# Antibody Fv designs against a ToxN/AbiQ family toxin

The target was a type III toxin-antitoxin system ToxN/AbiQ family toxin from Lactobacillales.

Target sequence: MKLYNVEDNYVDFLKTFDSKVPDNKIEKRPFVGVVFTISGYNFFAPLSSPKLKHRRMSNAADFHKINGGSQGAINFNNMIPIPNSELILIDIDNITDEDYKNLLNSQLRFINSVQEILKKKAEKLYRLVGSDDRILSNNQIKIKQRCINFGLLQEKMQEFK

Starting Fv: VH: QITLKESGPTLVKPTQTLTLTCTFSGFSLSTDDIDISWIRQPPGKALEWLASINMNDYEEYNPSLKSRLTVTKDTSKNQVVLTMTNMDPVDTATYYCARADDDVFDYWGQGTLVTVSS VL: DIQMTQSPSSLSTSVGDRVTITCRASQDISNRLAWYQQKPGKAPKLLIYDASKLYSGVASRFSGSGSGTDFTFTISSLQPEDVATYFCQQGYDVSFTFGQGTKLEIK

Predicted structure:
Amino acid sequence: MKLYNVEDNYVDFLKTFDSKVPDNKIEKRPFVGVVFTISGYNFFAPLSSPKLKHRRMSNAADFHKINGGSQGAINFNNMIPIPNSELILIDIDNITDEDYKNLLNSQLRFINSVQEILKKKAEKLYRLVGSDDRILSNNQIKIKQRCINFGLLQEKMQEFK
Amino acid sequence: QITLKESGPTLVKPTQTLTLTCTFSGFSLSTDDIDISWIRQPPGKALEWLASINMNDYEEYNPSLKSRLTVTKDTSKNQVVLTMTNMDPVDTATYYCARADDDVFDYWGQGTLVTVSS
Amino acid sequence: DIQMTQSPSSLSTSVGDRVTITCRASQDISNRLAWYQQKPGKAPKLLIYDASKLYSGVASRFSGSGSGTDFTFTISSLQPEDVATYFCQQGYDVSFTFGQGTKLEIK
Repeated sequence: MKLYNVEDNYVDFLKTFDSKVPDNKIEKRPFVGVVFTISGYNFFAPLSSPKLKHRRMSNAADFHKINGGSQGAINFNNMIPIPNSELILIDIDNITDEDYKNLLNSQLRFINSVQEILKKKAEKLYRLVGSDDRILSNNQIKIKQRCINFGLLQEKMQEFK
Repeated sequence: QITLKESGPTLVKPTQTLTLTCTFSGFSLSTDDIDISWIRQPPGKALEWLASINMNDYEEYNPSLKSRLTVTKDTSKNQVVLTMTNMDPVDTATYYCARADDDVFDYWGQGTLVTVSS
Repeated sequence: DIQMTQSPSSLSTSVGDRVTITCRASQDISNRLAWYQQKPGKAPKLLIYDASKLYSGVASRFSGSGSGTDFTFTISSLQPEDVATYFCQQGYDVSFTFGQGTKLEIK
């Protein structure tokens, strides 16, 4: 997998339909992908900056710590479908901030070491959000309630121009 | 426009349980960078952080008060609820709910004064 | 807990003067330090975040500096509307803590 920034116009477009779409940080928020593909839609999940709380948080169906939380986390609950035209590949080798460069390299090394686990997590979460509440546990309903409406954003992606 | 507003009782008796509701608008809990926190200020004293909850339902509590505090959220209502048990007159304070963005409190409610007395 | 100690506890000075308030953390908190202004009967207002970054809409006479354990808040030229209590806050550990405050008055 690789790390990307995303065009602000696209993220802002999606945000008008679902307020859980993450703040793009003026095209500086990293996204990891492709974490999941369905019917030609490629999904990408946003990264959060490292914080001490990440070490204390547990992995969940919609959340995954990077290097035990010492290097931030992946928010699968905020994953979005992104067309190739709206992706900006992060060229890590050309980053001048050495601390940030080292962080991204280490994060990506972890991500690729467990990429099959992450891809299965994204697929399972997509199916959970698309499930009828009547077949979900109380914990699964709570997880579904904090997720983006993945199906709606797939529809809206087709309308972006 | 981002707003937060505290609601609940303004007078409680010692040993009673306090329940406060924070109703917010103009933003959503969209990443784990955004928290809703409860912070109190006794008259003429420093601010004291009580509890936080984020979009992943991760809860944090002031260690000295942890046994007395519960924070919950209802995403469908844009509400966060604080429960504090066994109230004492020393708990008399203005209680604020605030948004933390990247661990900095950028938006605050107006606060509600809670008086604990017989 | 990360203890935040402010100095001085109160300060009285004249309009136009330079004001300096310090905050010391009991451990290294990197640059994860914010400054707030609080007027009587009001909620705190964010002024400075990440030790030195001016929050949107805040007057440029306010500034901050420092990293690690020692931080400084400065008002370059005191205005009458700056009469308030000022607090520092660490955002390094999720158990957020505040300084005890500095009450600023005009002579």

Structures and binding changes alike came from a model's prediction of each variant's interface, not from measurement.

## The loops around target R56, R29 and K20

Heavy Y58W/E60R (numbered sequentially along each chain) underperformed the starting template in silico. Heavy Y58, in CDR-H2, had rested against target R56 and M57, while heavy E60 formed a salt bridge with that same arginine. The mutant could not be placed reliably, so its contacts were unknown. Repulsion between the arginines was a plausible cause, although the larger indole may also have contributed.

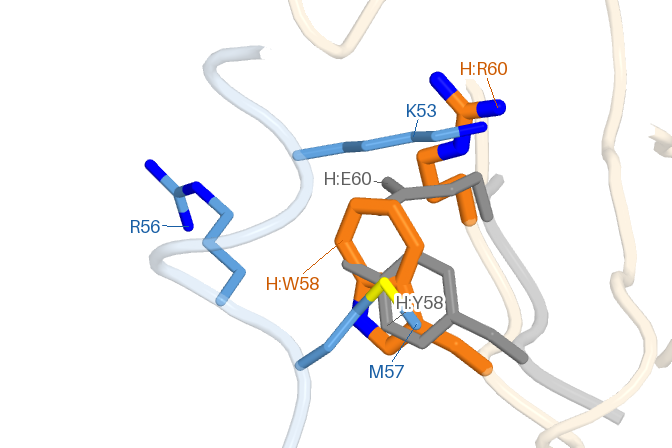
Heavy Y58W/E60R beside target K53, R56 and M57, with old side chains in gray, new ones in orange and target residues in blue. Dashes in these pictures mark polar contacts in a single prediction; the description keeps to bonds found in a majority of the models.

Heavy D33E/light Y92W came out far behind in the prediction. In the template, heavy D33 of CDR-H1 paired with target R29, and light Y92 of CDR-L3 lay against target L52. Both mutations kept the general chemistry but added size, which may have crowded the interface. No dependable arrangement emerged to support that reading.

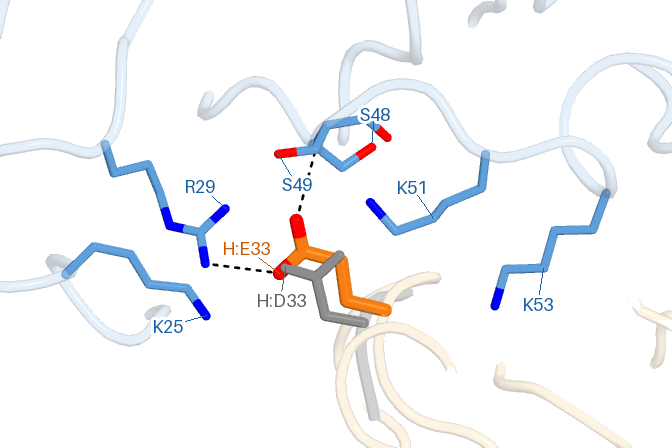
Heavy D33E with target K25, R29, S48, S49, K51 and K53.

With heavy S30N/N54Q, the modelled interaction became much weaker. Heavy S30 had touched target K20 and hydrogen-bonded through its backbone to target N78, whereas heavy N54 in CDR-H2 only grazed target K53 and M57. The mutant's binding mode was uncertain, and the effects of the two larger side chains could not be separated.

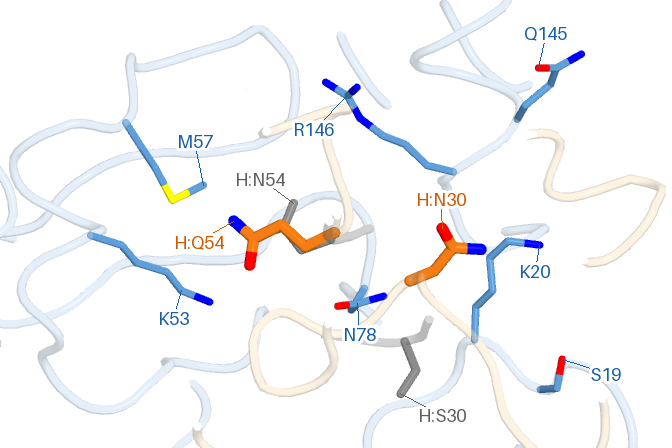
Heavy S30N/N54Q laid onto the template's pose, near target K20, K53, M57 and N78.

Light D93N was predicted to bind far more weakly. This CDR-L3 aspartate had contacted target L52 and formed a salt bridge with target R56. Asparagine has almost the same shape but no charge, so lost attraction to the arginine was the likeliest explanation, though the model offered no trustworthy complex to inspect.

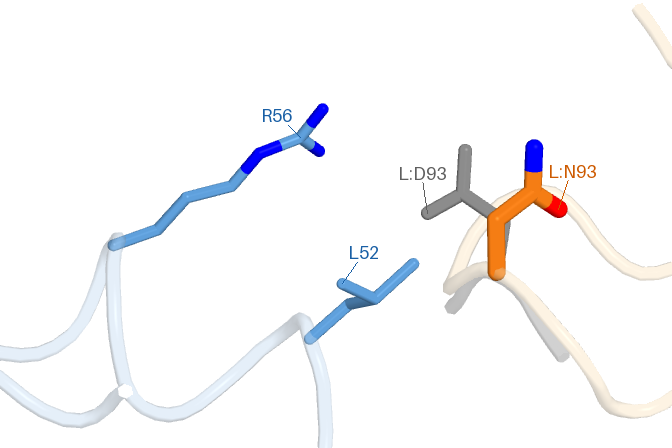
Light D93N beside target L52 and R56.

Heavy T31S came out behind the template in the prediction. The threonine had sat against target P22, and the mutant's placement was unresolved. Serine keeps the hydroxyl but lacks the methyl group, which may have supplied nonpolar contact or helped shape CDR-H1.

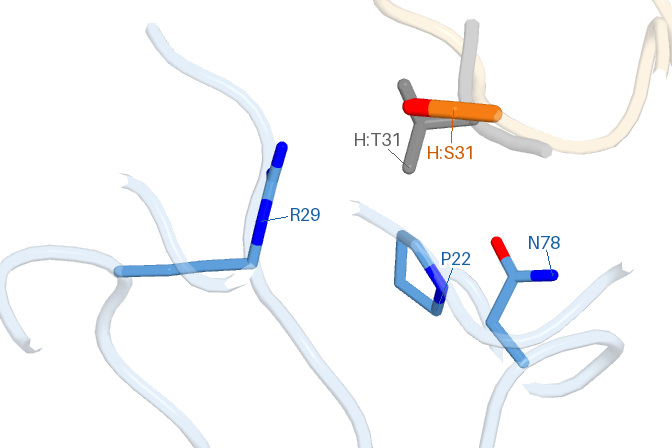
Heavy T31S with target P22, R29 and N78.

Heavy Y58D/light Y92W underperformed by a wide margin in silico, so the starting design remained the template. An acid replaced the ring that had covered target R56 and M57, and a bulkier ring replaced the tyrosine at target L52. Aspartate might seem suited to a neighbouring arginine, but it offers little surface to a methionine. The new contacts could not be established, and either mutation could have been responsible.

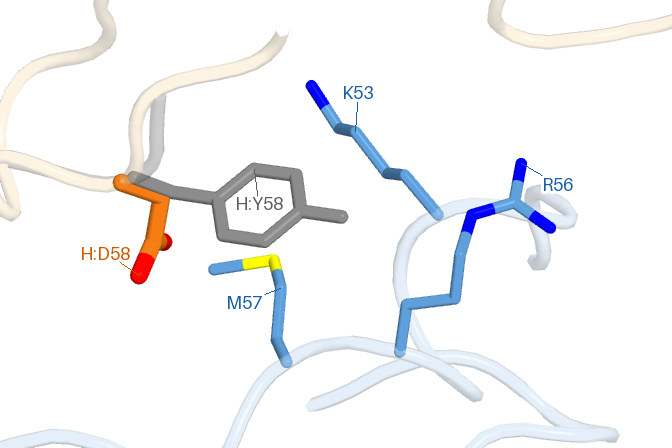
Heavy Y58D superimposed on the template's pose, with target K53, R56 and M57.

## CDR-L3 and CDR-H1 around target K53

Light V94T outperformed the template in silico and was carried forward. Valine had leaned on target K53. The similarly shaped threonine preserved that contact and added a hydrogen bond to target R56. The gain probably came from giving the arginine a polar partner without disturbing the existing fit.

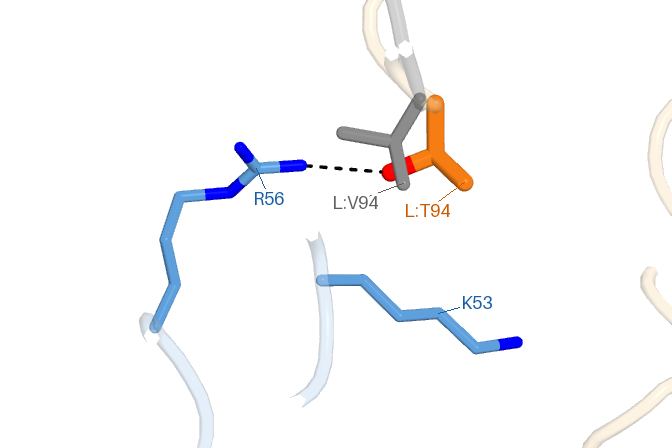
Light V94T beside target K53 and R56.

Heavy D32V/D35E strengthened the modelled interaction, and both mutations joined the template. Heavy D32 had hydrogen-bonded to target S48 and H54 and, through its backbone, to target K53. Valine instead nestled among target P22, R29, P46, S48 and N75, with a backbone hydrogen bond to target N78. Heavy E35 retained the salt bridge to target K53.

Nearby, heavy S30 gained a backbone hydrogen bond to target N77, while heavy N56 lost its bonds to target N77 and R146. A small hydrophobic side chain plausibly suited the proline-lined patch, but neither mutation was tested alone.

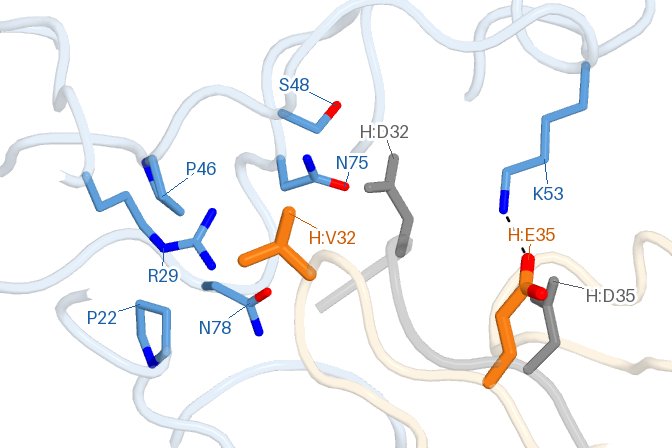
Heavy D32V/D35E with target P22, R29, P46, S48, K53, N75 and N78.

## The heavy loops at target K20, K25 and R29

Heavy S30T/Y58D was predicted to bind much more weakly than the updated template. Heavy S30 had lain against target K20 and R146, its backbone bonded to target N77 and N78. Heavy Y58 had contacted target K53, R56 and M57 and hydrogen-bonded to the arginine. The model did not settle on a complex for the mutant. Losing the tyrosine fitted the earlier setbacks at that position, although a branched residue in CDR-H1 could also have interfered.

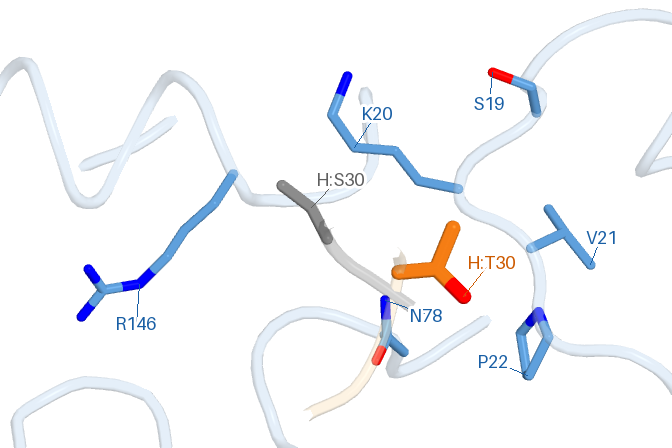
Heavy S30T among target S19, K20, V21, P22, N78 and R146.

Heavy D33E/D101S fell far behind in the prediction. The longer heavy E33 kept the salt bridge to target R29, added another to target K25 and hydrogen-bonded to target S49. In CDR-H3, heavy D101 had paired with target K25 while lying near the like-charged target D23, whereas serine made no consistent contact. Heavy D102 picked up a bridge to target K25, and heavy T31 lost its bond to the backbone of target K20. These mixed changes did not explain so large a drop.

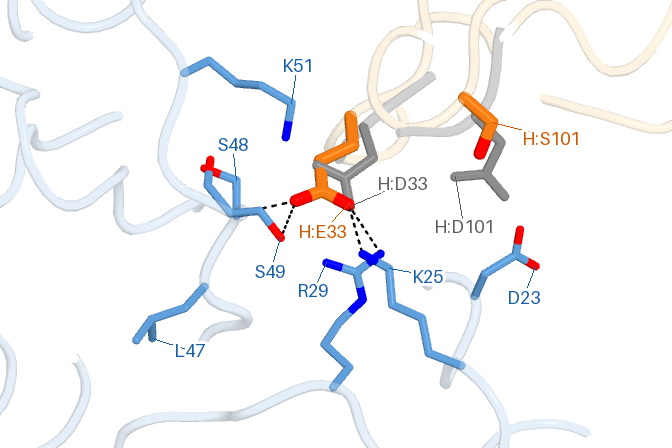
Heavy D33E/D101S with target D23, K25, R29, S48 and S49.

## CDR-H2 and CDR-H1 at target N75 and N77

Heavy M55Y was predicted to bind more tightly and became the template. Methionine had touched target N77, with a backbone hydrogen bond to target R146. Tyrosine instead lay against target N75 and hydrogen-bonded to it. Among other shifts, heavy N56 gained contact with target F63 and recovered its backbone bond to target R146. A side chain with a polar tip seemed to suit this asparagine-rich surface better than methionine did.

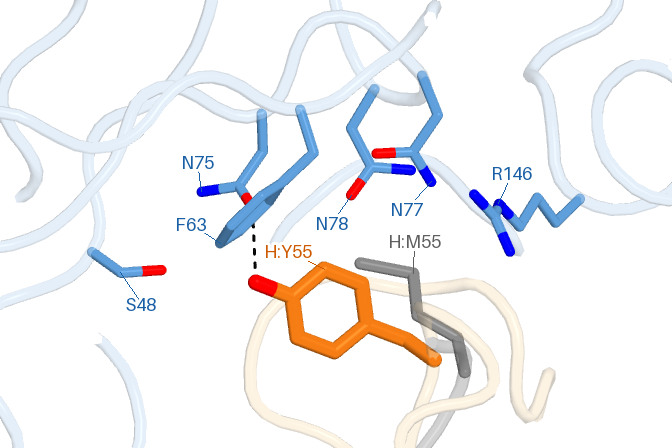
Heavy M55Y near target S48, F63, N75, N77, N78 and R146.

Heavy S30P/Y55N came out ahead in the prediction, and both mutations were kept. Proline preserved serine's contacts with target K20 and R146 and its backbone bonds to target N77 and N78. Asparagine maintained the hydrogen bond to target N75 without the ring's packing. Heavy S28 gained a hydrogen bond to target S19 and heavy V32 gained contact with target R29 and P46, while heavy D33 lost its links to target S48 and K51. Proline may have stiffened CDR-H1 in a useful shape, but the credit belonged to the pair.

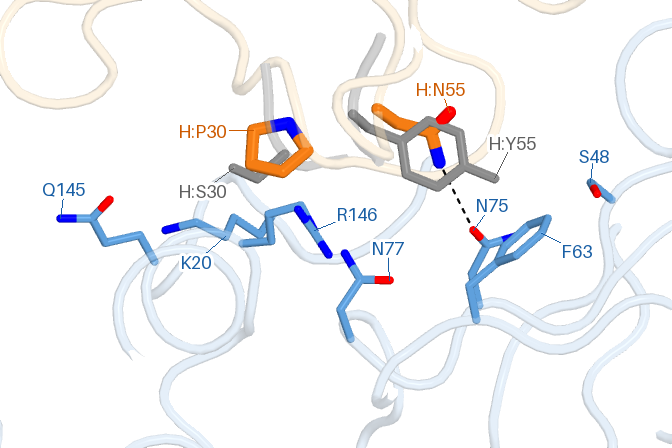
Heavy S30P/Y55N with target K20, S48, F63, N75, N77 and R146.

Heavy N56Y weakened the modelled interaction. Asparagine had contacted target M57 and F63 and hydrogen-bonded to target N75. Tyrosine kept these interactions, reached target D62 and R146, and bonded to target N77 as well. However, heavy P30 lost its backbone bond to target N77, and heavy N55 lost its bond to target N75. The larger ring apparently made its contacts at its neighbours' expense.

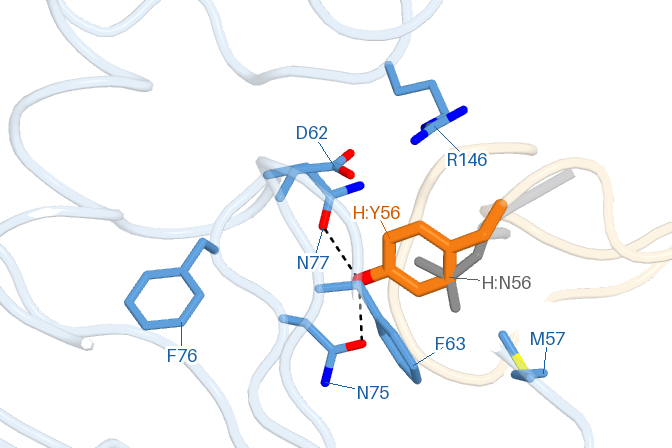
Heavy N56Y among target M57, D62, F63, N75, N77 and R146.

## The nonpolar contacts at target L52 and P22

Light Y92M performed about level with the template in silico and was not adopted. Tyrosine had rested on target L52, which methionine only brushed. Meanwhile, a salt bridge to target K51 passed from heavy D103 to heavy D33. The result suggested that close aromatic contact with the leucine contributed little in this template.

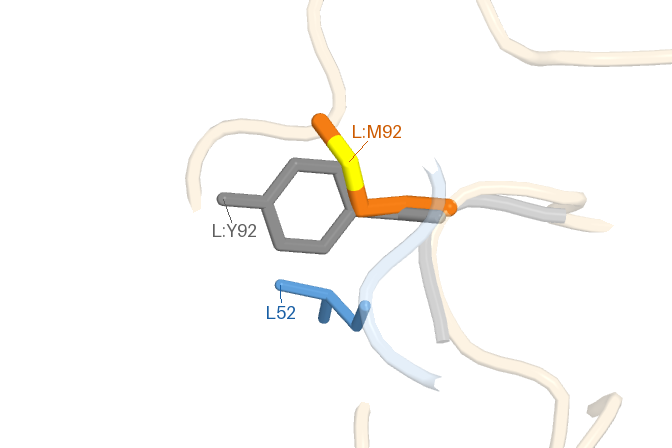
Light Y92M beside target L52.

For heavy T31N/V32Y, predicted binding was far weaker. Heavy T31 had touched target K20 and hydrogen-bonded to its backbone, and heavy V32 had occupied the patch around target P22 and P46. Tyrosine may have been too large for that space, but the mutant's position was too uncertain to tell, and replacing the threonine could also have mattered.

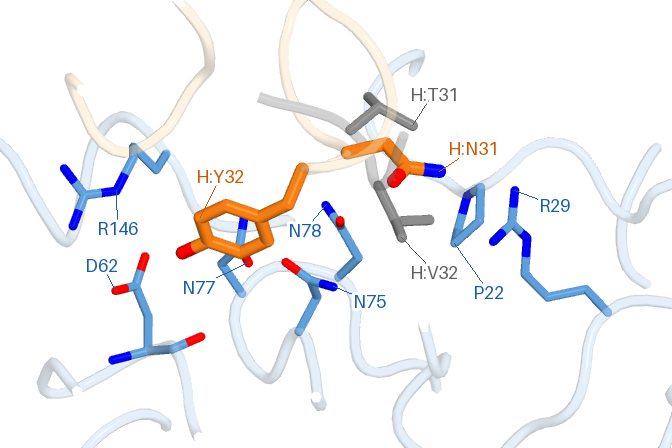
Heavy T31N/V32Y overlaid on the template's pose, with target P22, R29, N75, N77 and N78.

## The whole interface

The best design combined heavy S30P/D32V/D35E/M55N with light V94T. It was predicted to bind far more tightly than the starting Fv, with a confidently modelled interface.

Final Fv: VH: QITLKESGPTLVKPTQTLTLTCTFSGFSLPTVDIEISWIRQPPGKALEWLASINNNDYEEYNPSLKSRLTVTKDTSKNQVVLTMTNMDPVDTATYYCARADDDVFDYWGQGTLVTVSS VL: DIQMTQSPSSLSTSVGDRVTITCRASQDISNRLAWYQQKPGKAPKLLIYDASKLYSGVASRFSGSGSGTDFTFTISSLQPEDVATYFCQQGYDTSFTFGQGTKLEIK

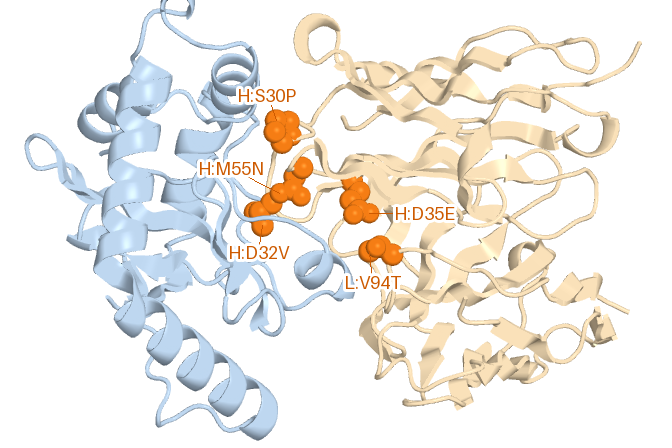
The final complex, with the target in pale blue, the binder in pale orange and side chains that differ from the start as orange spheres.

The predictions favored acidic side chains facing this basic surface: heavy D33 at target R29, heavy E35 at target K53, heavy D57 at target R146, heavy E60 at target R56, and the CDR-H3 aspartates at target K25 and K51. Target R56 also took hydrogen bonds from heavy Y58 and light T94. Aspartate was preferred to asparagine at light 93, although its salt bridge was absent from the final model.

Alongside these charges, the predictions favored a compact CDR-H1, with heavy P30 and T31 against target K20 and a small hydrophobic heavy V32 by target P22 and P46. In CDR-H2, they favored hydrogen-bonding partners for target N75: tyrosine or asparagine at heavy 55, and asparagine over tyrosine at heavy 56.

The changes to avoid were removing or reversing acids near target R56, trimming heavy T31 and putting a bulky ring at heavy 56. Replacing heavy Y58, lengthening heavy D33 and introducing heavy Y32 or light W92 also looked unfavorable, though only in paired mutations. Extra contacts alone did not ensure tighter predicted binding.